# Reading a minibinder interface with a Saccharothrix secreted protein

The target is a secreted protein from Saccharothrix, or possibly one domain of it: MPPVDAECYVCSSASGERLHLWLKALPGGGVWAWLAESALPAVEFTREESDRLLTLWADLRRMLHAGESSDQLRCVVVTEVDSRQRTVLVYGLQEGFITYWRVGEPRDPVLLDLNAMDELIEAWTDVRT

The starting design is a 63-residue minibinder: MDEEIREVIEELREAVALLRRRRGSSSDVEVDVLIMRSSGSDKYYRVIFSDGEARVRRRPRRR

Predicted starting complex, target first:
């Protein structure tokens, strides 16, 4: 259930699935993020963590645009201080798509093309301004 | 090897298994891991999953 002050950004995956990313600005430039199609709870990112994600997404988009592929996965871990709960995000670059999933989510990875990456980066940037 | 990266490696095993199934291959899987912290420095690791084993190196470069 999204909070009243969160805004919804609709993104399309490469498979045509419509995804509802709810975003809210946090004090200090952080971001609260919740994917409505996920069974997992929202994640709060600090400004620094948000900056790291934007850098990762920009790198992945650049590689995708250049037609590169990679055997490596990229993993980002965020740990809640009080609860010690981990959020583990995994990104890959496969033929023509960036793959994304959050560990603990039983579904197949989300496939992101260039347009989806642009939508994500723009939405994330908008919520922080 | 500190306990934080060990715990992350265990969480990654399902992701690696899924990737191998989708590829139809049991080849090595490399994962670059960034552990972000609200205080203190980020930590970077390279993890290589070979069969049922995982080898880890702390990356010397950060930022």
């Amino acid at each position: 259930m999204p909070p009243v002050d969160a805004e919804c950004y609709v993104c399309s995956s490469a498979s045509g699935e419509r995804l509802h990313l709810w975003l809210k600005a946090l004090p200090g430039g952080g971001v609260w993020a919740w994917l409505a199609e996920s069974a997992l709870p929202a994640v709060e990112f600090t400004r620094e963590e948000s900056d790291r994600l934007l850098t990762l997404w920009a790198d992945l988009r650049r590689m995708l645009h250049a037609g590169e592929s990679s055997d490596q996965l990229r993993c980002v871990v965020v740990t809640e201080v009080d609860s010690r709960q981990r959020t583990v995000l995994v990104y890959g670059l496969q033929e023509g798509f960036i793959t994304y999933w959050r560990v603990g989510e039983p579904r197949d990875p989300v496939l992101l093309d260039l347009n989806a990456m642009d939508e994500l980066i723009e939405a994330w940037t908008d919520v922080r301004t | 090897m500190d306990e934080e990266i060990r715990e992350v490696i265990e969480e990654l095993r399902e992701a690696v298994a899924l990737l191998r199934r989708r590829r139809g291959s049991s080849s090595d899987v490399e994962v670059d891991v960034l552990i972000m912290r609200s205080s203190g420095s980020d930590k970077y690791y390279r993890v290589i999953f070979s069969d049922g084993e995982a080898r880890v190196r702390r990356r010397p470069r950060r930022r």

The site centres on a target strand running from Leu73 to Thr79. The binder's first strand pairs with it through backbone hydrogen bonds, while the binder's helix covers hydrophobic side chains, including target Cys75, Val77 and Trp101. Target Arg52 and Arg86 offer positive charges nearby.

All structures and outcomes here are computed predictions, and none has been measured. Residues belong to the binder unless marked as the target's. Each mutant is built on and compared with the working design, the best one so far.

## Glu4Tyr, Arg22Asn, Leu34Ile and Asp42Gln

In the helix, Glu4 grazes target Thr79 and Arg86, and Arg22 grazes target Pro109. On the strands, Leu34 rests against target Arg52, with which Asp42 forms a salt bridge. Is this a predicted gain-of-affinity combination?

Prediction: No, it reduces modelled affinity. Tyr4 hydrogen-bonds to target Thr79 and Ile34 keeps leucine's contacts, but Asn22 has no steady partner and Gln42 loses the salt bridge. That lost charge pair is a plausible cause.

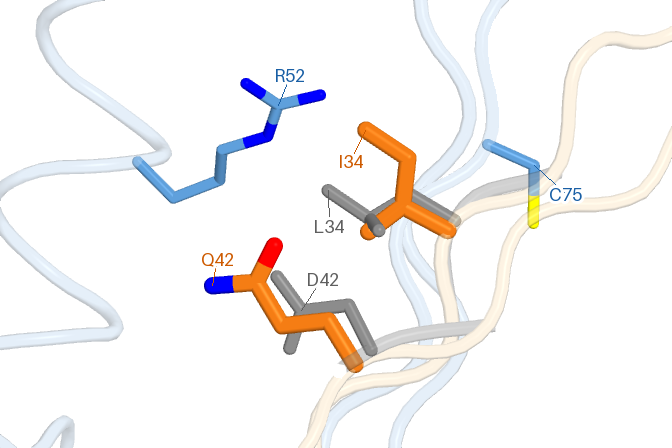
Leu34Ile and Asp42Gln are shown with target Arg52 and Cys75, with old side chains gray, new ones orange and target residues blue. These views use one predicted model apiece and draw its polar contacts as dashes; a bond that most other predictions lack is treated as absent in the text.

## Ala15Tyr, Arg22Val, Val31Met and Ile35Met

Helix residue Ala15 touches target Trp101, and Arg22 skims target Pro109. Strand residues Val31 and Ile35 meet target Leu73 and Val77, respectively. Are these changes expected to improve binding, or are they a liability?

Prediction: Neither; they are neutral. Tyr15 adds target Val90 and the methionines keep the existing partners, but Val22 makes no lasting contact, and Leu19 and Val29 leave target Leu73. Gains and losses may cancel.

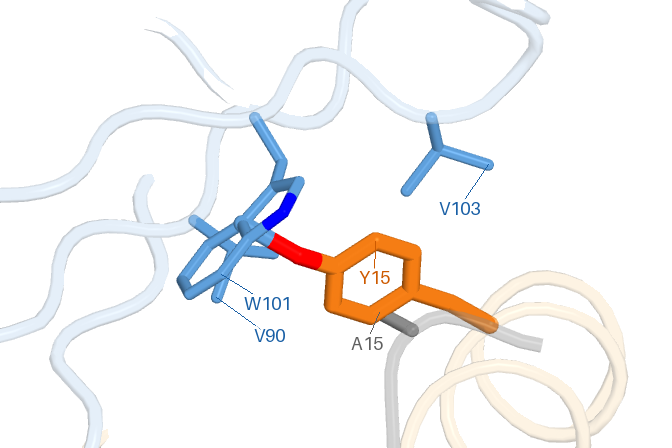
Ala15Tyr is shown with target Val90, Trp101 and Val103.

## Glu7Asp, Leu12Tyr, Asp42Tyr and Tyr44Glu

In the helix, Glu7 forms a salt bridge with target Arg86, and Leu12 sits against target Cys75. On the second strand, Asp42 pairs with target Arg52, while Tyr44 lacks a steady partner. Is this mutant predicted to bind worse than the working design?

Prediction: Yes, far worse. No reliable bound arrangement emerges, so new contacts cannot be read. Tyrosine may be too bulky at position 12, and removing Asp42's charge may compound the problem.

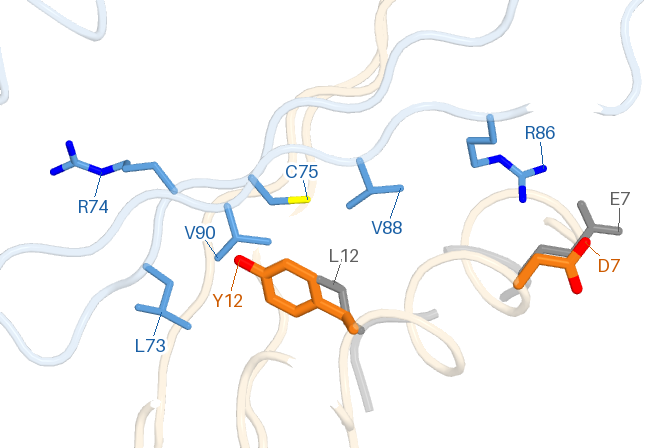
Leu12Tyr and Glu7Asp are shown with target residues including Cys75, Arg86, Val88 and Val90.

## Glu7Asp, Val33Tyr, Leu34Glu and Tyr44His

Val33 and Leu34, central to the paired strand, touch target Cys75 and Arg52, respectively. Glu7 pairs with target Arg86, and Tyr44 has no regular contact. Suppose these changes were present: would the modelled binder be poorer?

Prediction: Yes, much poorer. It cannot be placed on the target with confidence. Crowding by Tyr33 or charge at Glu34 could disturb strand pairing, though Glu7Asp, shared with the previous mutant, may also contribute.

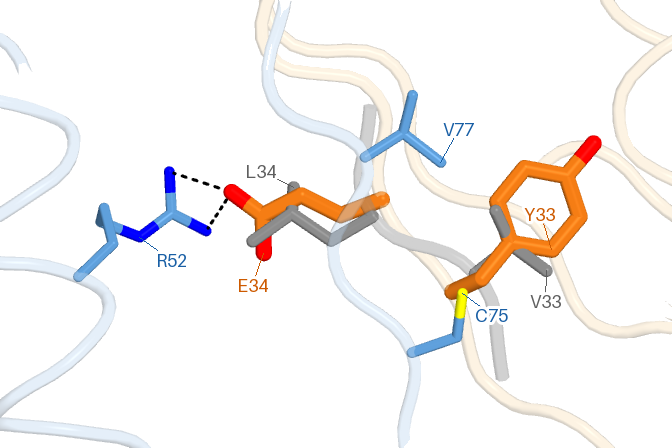
Leu34Glu and Val33Tyr are shown with target Arg52, Cys75 and Val77.

## Leu19Trp

Leu19, late in the helix, touches target Leu73. Is Leu19Trp a predicted gain-of-affinity change?

Prediction: Yes, computed affinity improves. Trp19 keeps target Leu73 and reaches target Gly92, Leu93, Gln94 and Trp101, while Ala15 gains target Val90. The broad indole ring probably covers surface that leucine cannot reach. Leu19Trp joins the working design.

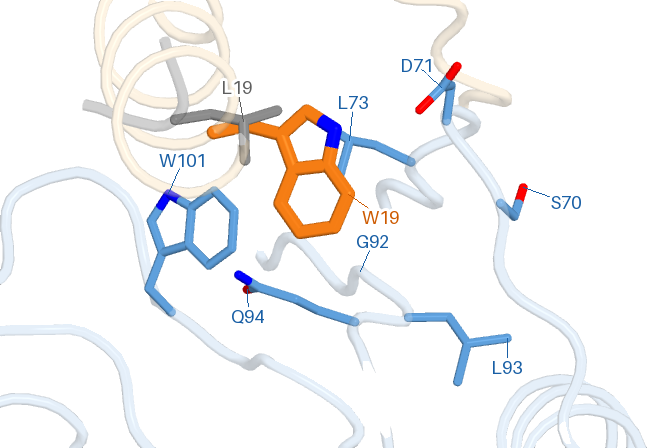
Leu19Trp is shown with target residues including Leu73, Gly92, Leu93, Gln94 and Trp101.

## Glu4Asp, Val8Leu, Met36Leu and Asp42Pro

Glu4 brushes target Thr79 and Arg86, and Val8, a helical turn later, meets target Val77. Strand residue Met36 lies against target Glu49, Arg52 and Val76, and Asp42 pairs with that arginine. Do these changes improve predicted binding, or are they a liability?

Prediction: They are a liability. Leu8 adds target Val88, Leu36 adds target Val78, and Asp4 stays peripheral. Pro42, however, loses the salt bridge and may distort its strand, which could outweigh the extra packing.

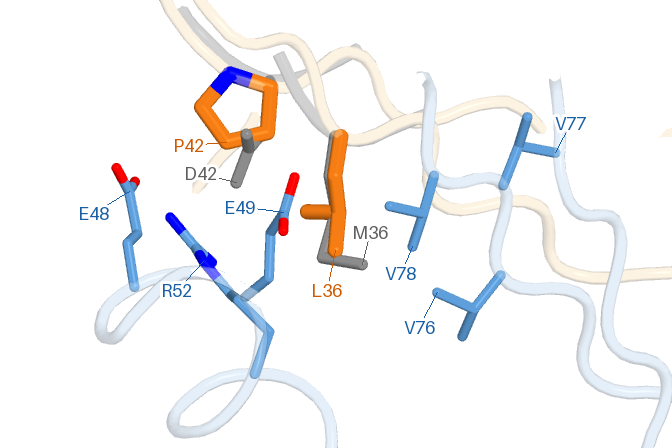
Met36Leu and Asp42Pro are shown with target residues including Glu49, Arg52, Val76 and Val78.

## Asp32Asn

Asp32 pairs its backbone with target Leu73 and Cys75, hydrogen-bonds to target Gln72 and forms a salt bridge with target Arg74. Is Asp32Asn expected to bind worse than the working design?

Prediction: No, it is equivalent. Asn32 retains the hydrogen bonds without the salt bridge, suggesting that this charge matters little. Asp32 stays.

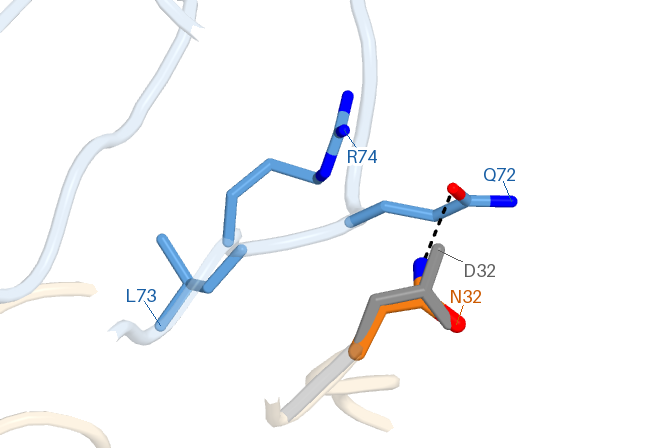
Asp32Asn is shown with target Gln72, Leu73 and Arg74.

## Ala15Val, Glu30Ser, Leu34Met and Ser38Ala

Ala15 touches target Val90 and Trp101, Glu30 pairs its backbone with target Leu73, and Leu34 leans on target Arg52. Loop residue Ser38 has no steady partner. With these changes, would predicted binding be poorer?

Prediction: No, better. Val15 keeps alanine's partners, Ser30 hydrogen-bonds to target Gln72, Met34 adds target Val76, and Ala38 grazes target Glu49 and Val81. Arg22 also gains target Trp101, and Arg23 target Asp71. A closer fit in several places seems likely, but no single change can be credited. All four enter the working design.

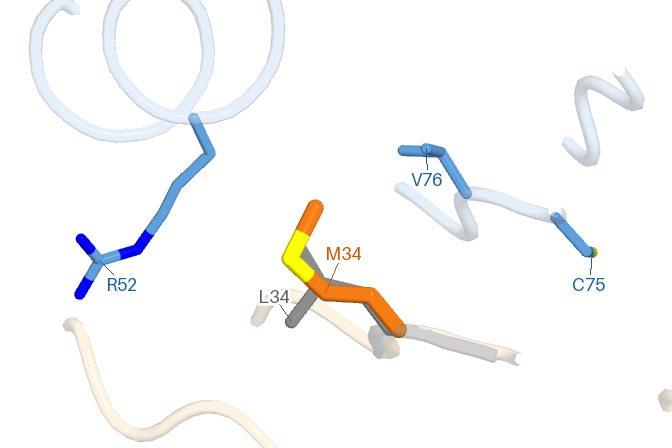
Leu34Met is shown with target Arg52, Cys75 and Val76.

## Asp32Asn alongside Ser30 and Met34

Asp32 still contacts target Gln72 and pairs with the target strand, but now lacks its salt bridge. Is Asp32Asn a predicted gain-of-affinity change here?

Prediction: No, modelled affinity is essentially unchanged. The hydrogen bonds again survive, probably because asparagine resembles aspartate in shape. Arg22 and Arg23 lose their newly gained contacts at no evident cost.

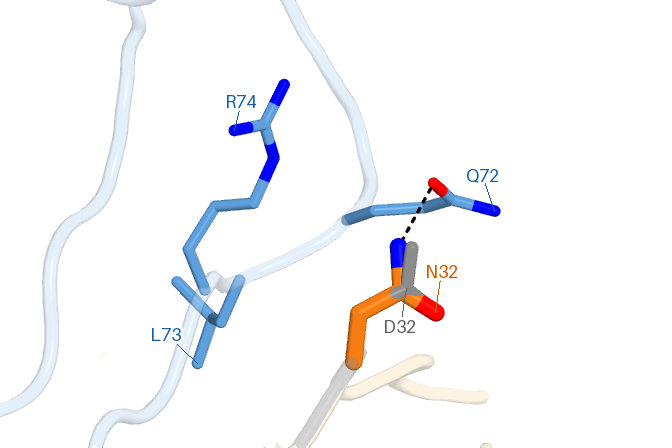
Asp32Asn appears beside target Gln72, Leu73 and Arg74.

## Glu7Ile, Arg22Ser, Arg23Ser and Val31Gln

Glu7 pairs with target Arg86, Arg22 touches target Trp101 and Pro109, Arg23 meets target Asp71, and Val31 rests on target Leu73. Should these changes improve modelled binding, or are they a liability?

Prediction: They are a liability. Ile7 loses the salt bridge, the serines only brush target Gln94, and Gln31 hydrogen-bonds to the backbone of target Asp71. The binder shifts, losing backbone bonds at Ser30 and Asp32. This frayed pairing may explain the decline.

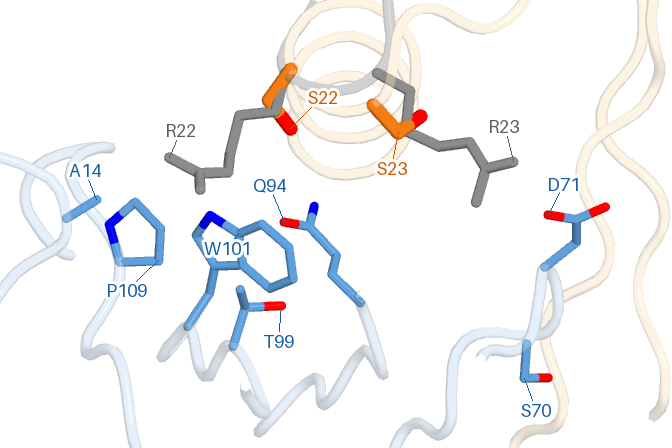
Arg22Ser and Arg23Ser are shown with target residues including Asp71, Gln94, Trp101 and Pro109.

## Met34Trp

Met34 lies against target Arg52 and Val76. Is Met34Trp predicted to bind worse than the working design?

Prediction: No, it is comparable. Trp34 loses target Val76 but keeps target Arg52 and the backbone pairing. There seems to be room for the ring but no reward for it.

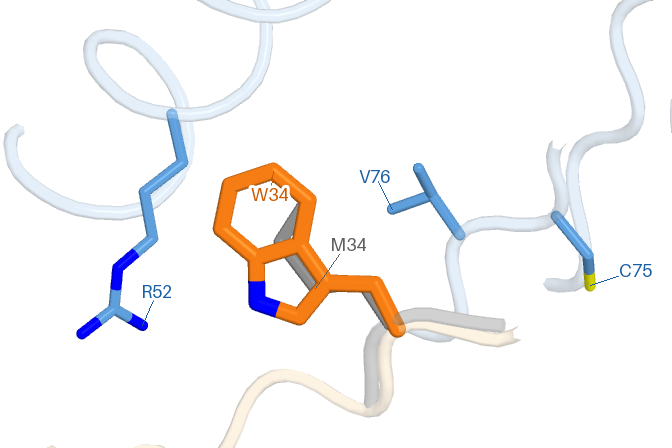
Met34Trp is shown with target Arg52, Cys75 and Val76.

## Glu7Arg, Val31Thr, Arg37Tyr and Arg63His

Glu7 pairs with target Arg86, and Val31 touches target Leu73. Strand residue Arg37 and terminal Arg63 sit near like charges, target Arg84 and Arg74. Suppose these changes were present: would the modelled binder be poorer?

Prediction: No, about as good as before. Thr31 keeps valine's contact, and Tyr37 and His63 have no steady partners. Removing their predecessors' repulsion may offset placing Arg7 against target Arg86, or these charges may simply matter little.

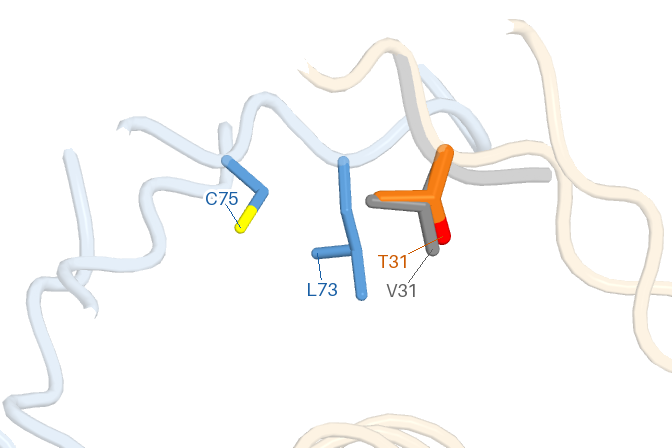
Val31Thr is shown with target Leu73 and Cys75.

## Glu7Phe, Val8Met, Glu11Asp and Ser30Gln

Helix residues Glu7 and Glu11 form salt bridges with target Arg86, Val8 touches target Val77, and Ser30 hydrogen-bonds to target Gln72. Is this a predicted gain-of-affinity combination?

Prediction: No, computed affinity falls sharply. Asp11 keeps its salt bridge, while Phe7 and Met8 press against target Arg86, with Met8 also reaching target Val88. Neither Gln30 nor Asp32 hydrogen-bonds to target Gln72. Crowding and lost polar bonds may contribute, but the contacts do not fully explain so large a drop.

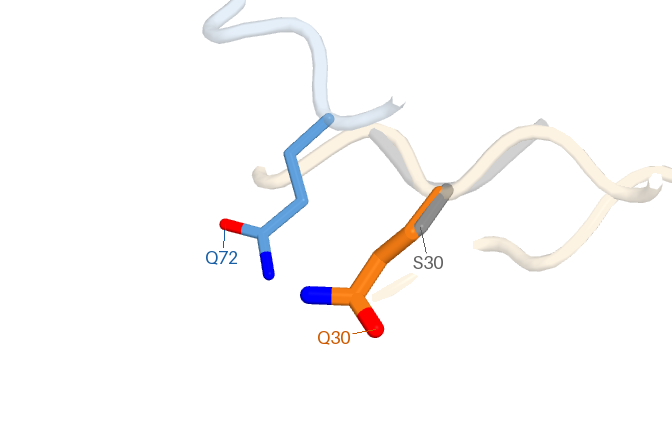
Ser30Gln is shown with target Gln72.

## Glu11Val, Val29Leu, Ser30Arg and Asp32Tyr

Glu11 pairs with target Arg86. Along the first strand, Val29 touches target Leu73, and Ser30 and Asp32 hydrogen-bond to target Gln72. Do these changes improve predicted binding, or are they a liability?

Prediction: They are a liability. Val11 trades the salt bridge for contact with target Val103. Leu29, Arg30 and Tyr32 all touch target Gln72 without hydrogen-bonding to it, and Trp19 and Arg22 leave target Trp101. The new packing apparently fails to replace what is lost.

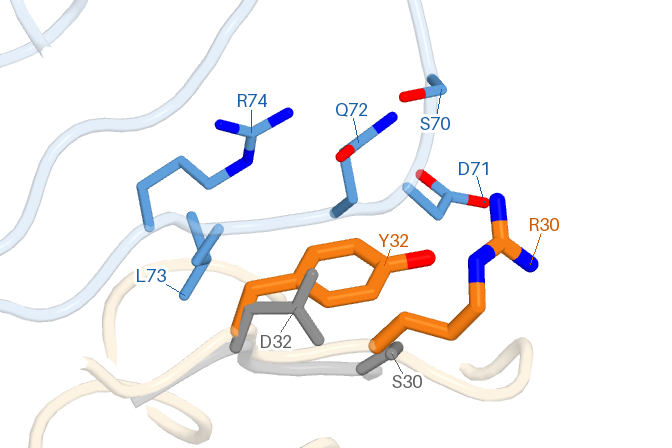
Asp32Tyr and Ser30Arg are shown with target Ser70 through Arg74.

## Glu11Asp

Glu11 reaches from the helix to pair with target Arg86. Is Glu11Asp alone expected to bind worse than the working design?

Prediction: No, it is equivalent. Asp11 keeps the salt bridge and touches target Val103. Either acid seems to serve, so this change alone is unlikely to explain the earlier steep fall.

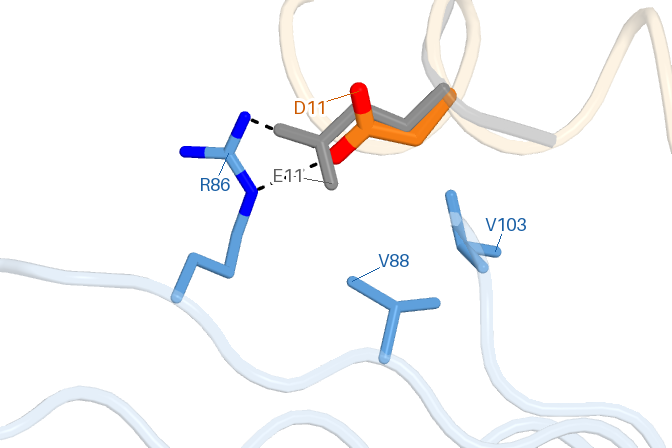
Glu11Asp is shown with target Arg86, Val88 and Val103.

## Glu7Val, Arg22Lys, Tyr44Phe and Arg46Glu

Glu7 pairs with target Arg86, and Arg22 rests on target Trp101 and Pro109. On the second strand, Tyr44 grazes target Arg52 and Arg46 grazes target Gln72. With these changes, would predicted binding be poorer?

Prediction: No, about the same. Val7 touches target Arg86 without a salt bridge, Lys22 skims target Gln94 and Thr99, and Phe44 and Glu46 make little or no contact. The lost interactions appear dispensable here.

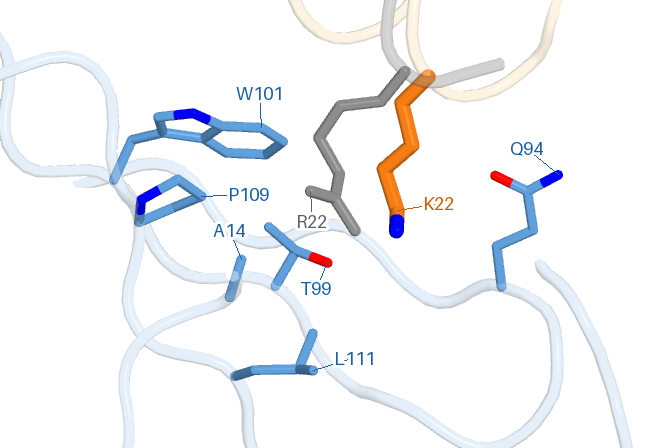
Arg22Lys is shown with target residues including Gln94, Thr99, Trp101 and Pro109.

## Asp42Glu

Asp42 forms a salt bridge with target Arg52. Is Asp42Glu a predicted gain-of-affinity change?

Prediction: No, modelled affinity stays level. Glu42 keeps the bridge and lies against the arginine. Every mutant lacking an acid here fares worse, suggesting that charge matters more than length, although each carries other changes too.

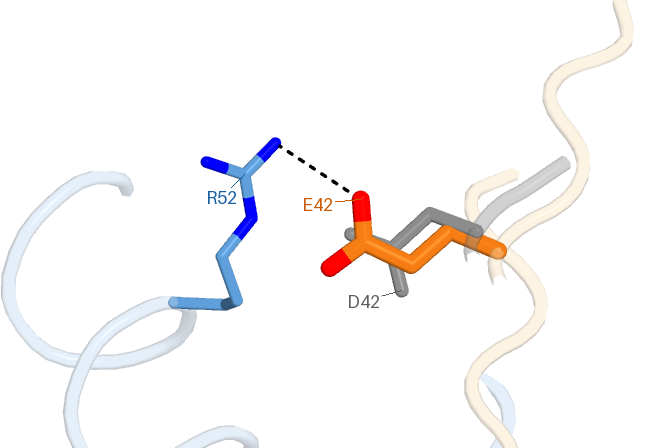
Asp42Glu is shown with target Arg52.

## Arg22Met, Arg23Ala, Met36Glu and Arg63Val

Arg22 touches target Trp101 and Pro109, Arg23 meets target Asp71, Met36 spans target Glu49 and Arg52, and Arg63 lies near target Arg74. Are these changes expected to improve binding, or are they a liability?

Prediction: They are a liability. Glu36 gains a salt bridge with target Arg52 but sits close to target Glu49. Met22 keeps only target Pro109, while Ala23 and Val63 make little or no contact. Repulsion between the glutamates may be responsible, perhaps together with a looser helix end.

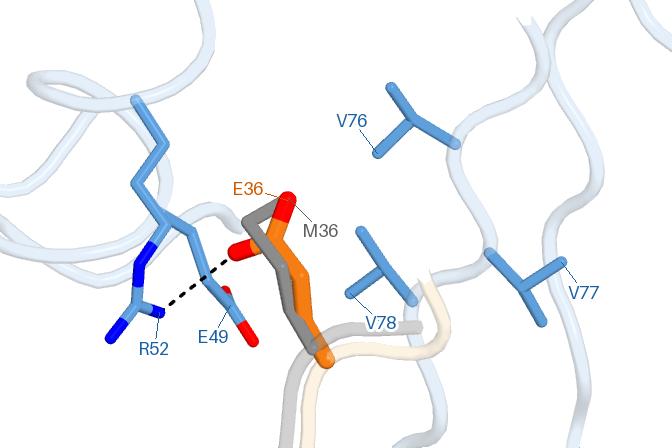
Met36Glu is shown with target Glu49, Arg52 and Val76 through Val78.

## Arg63Ala

Arg63 ends the chain near the like-charged target Arg74. Is Arg63Ala predicted to bind worse than the working design?

Prediction: No, it is equivalent. Ala63 has no steady contact, and the repulsion it removes is probably minor at a mobile terminus.

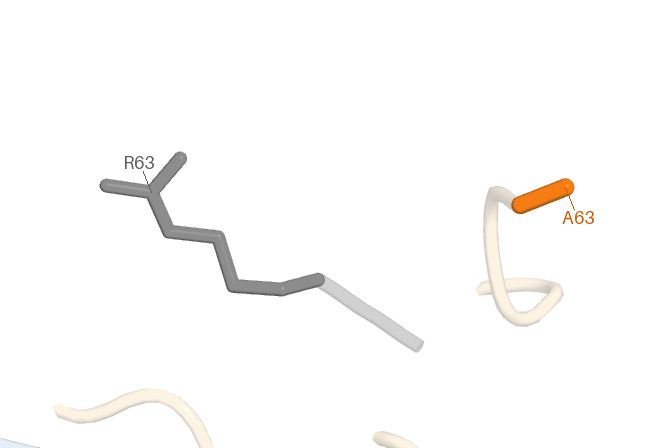
Arg63Ala is shown with the old binder overlaid on the new pose and no target residue near enough to draw.

## The resulting design

The best design carries Ala15Val, Leu19Trp, Glu30Ser, Leu34Met and Ser38Ala. It is predicted to be far better than the start, with a confidently modelled interface.

Its sequence is: MDEEIREVIEELREVVALWRRRRGSSSDVSVDVMIMRASGSDKYYRVIFSDGEARVRRRPRRR

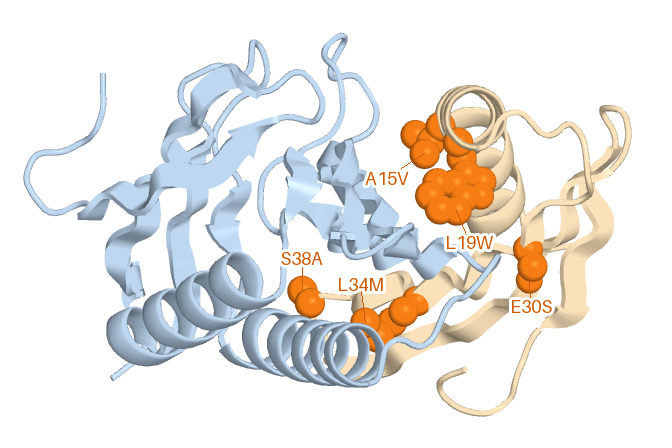
The whole complex is shown with the target pale blue, the binder pale orange and side chains that differ from the start as orange spheres.

## What this target wants from a binder

The predictions favor intact backbone pairing between binder positions 30 to 36 and target Leu73, Cys75 and Val77, flanked by hydrophobic side chains. The clearest single gain is tryptophan at position 19, spanning target Leu73 and Trp101. Val15, Ser30, Met34 and Ala38 are favored as a group. Positions 15 and 34 accept aromatic rings, whereas larger side chains at 8, 12 and 33 appear only in poorer mutants, always alongside other changes.

Among polar contacts, the predictions favor an acid at 42 for target Arg52, probably another at 11 for target Arg86, and small hydrogen-bonding side chains at 30 and 32 for target Gln72. Positions 7, 22 and 63 are more forgiving. The patterns to avoid are crowding the hydrophobic centre, fraying the strand pairing, removing the acid at 42 and placing an acid at 36 beside target Glu49.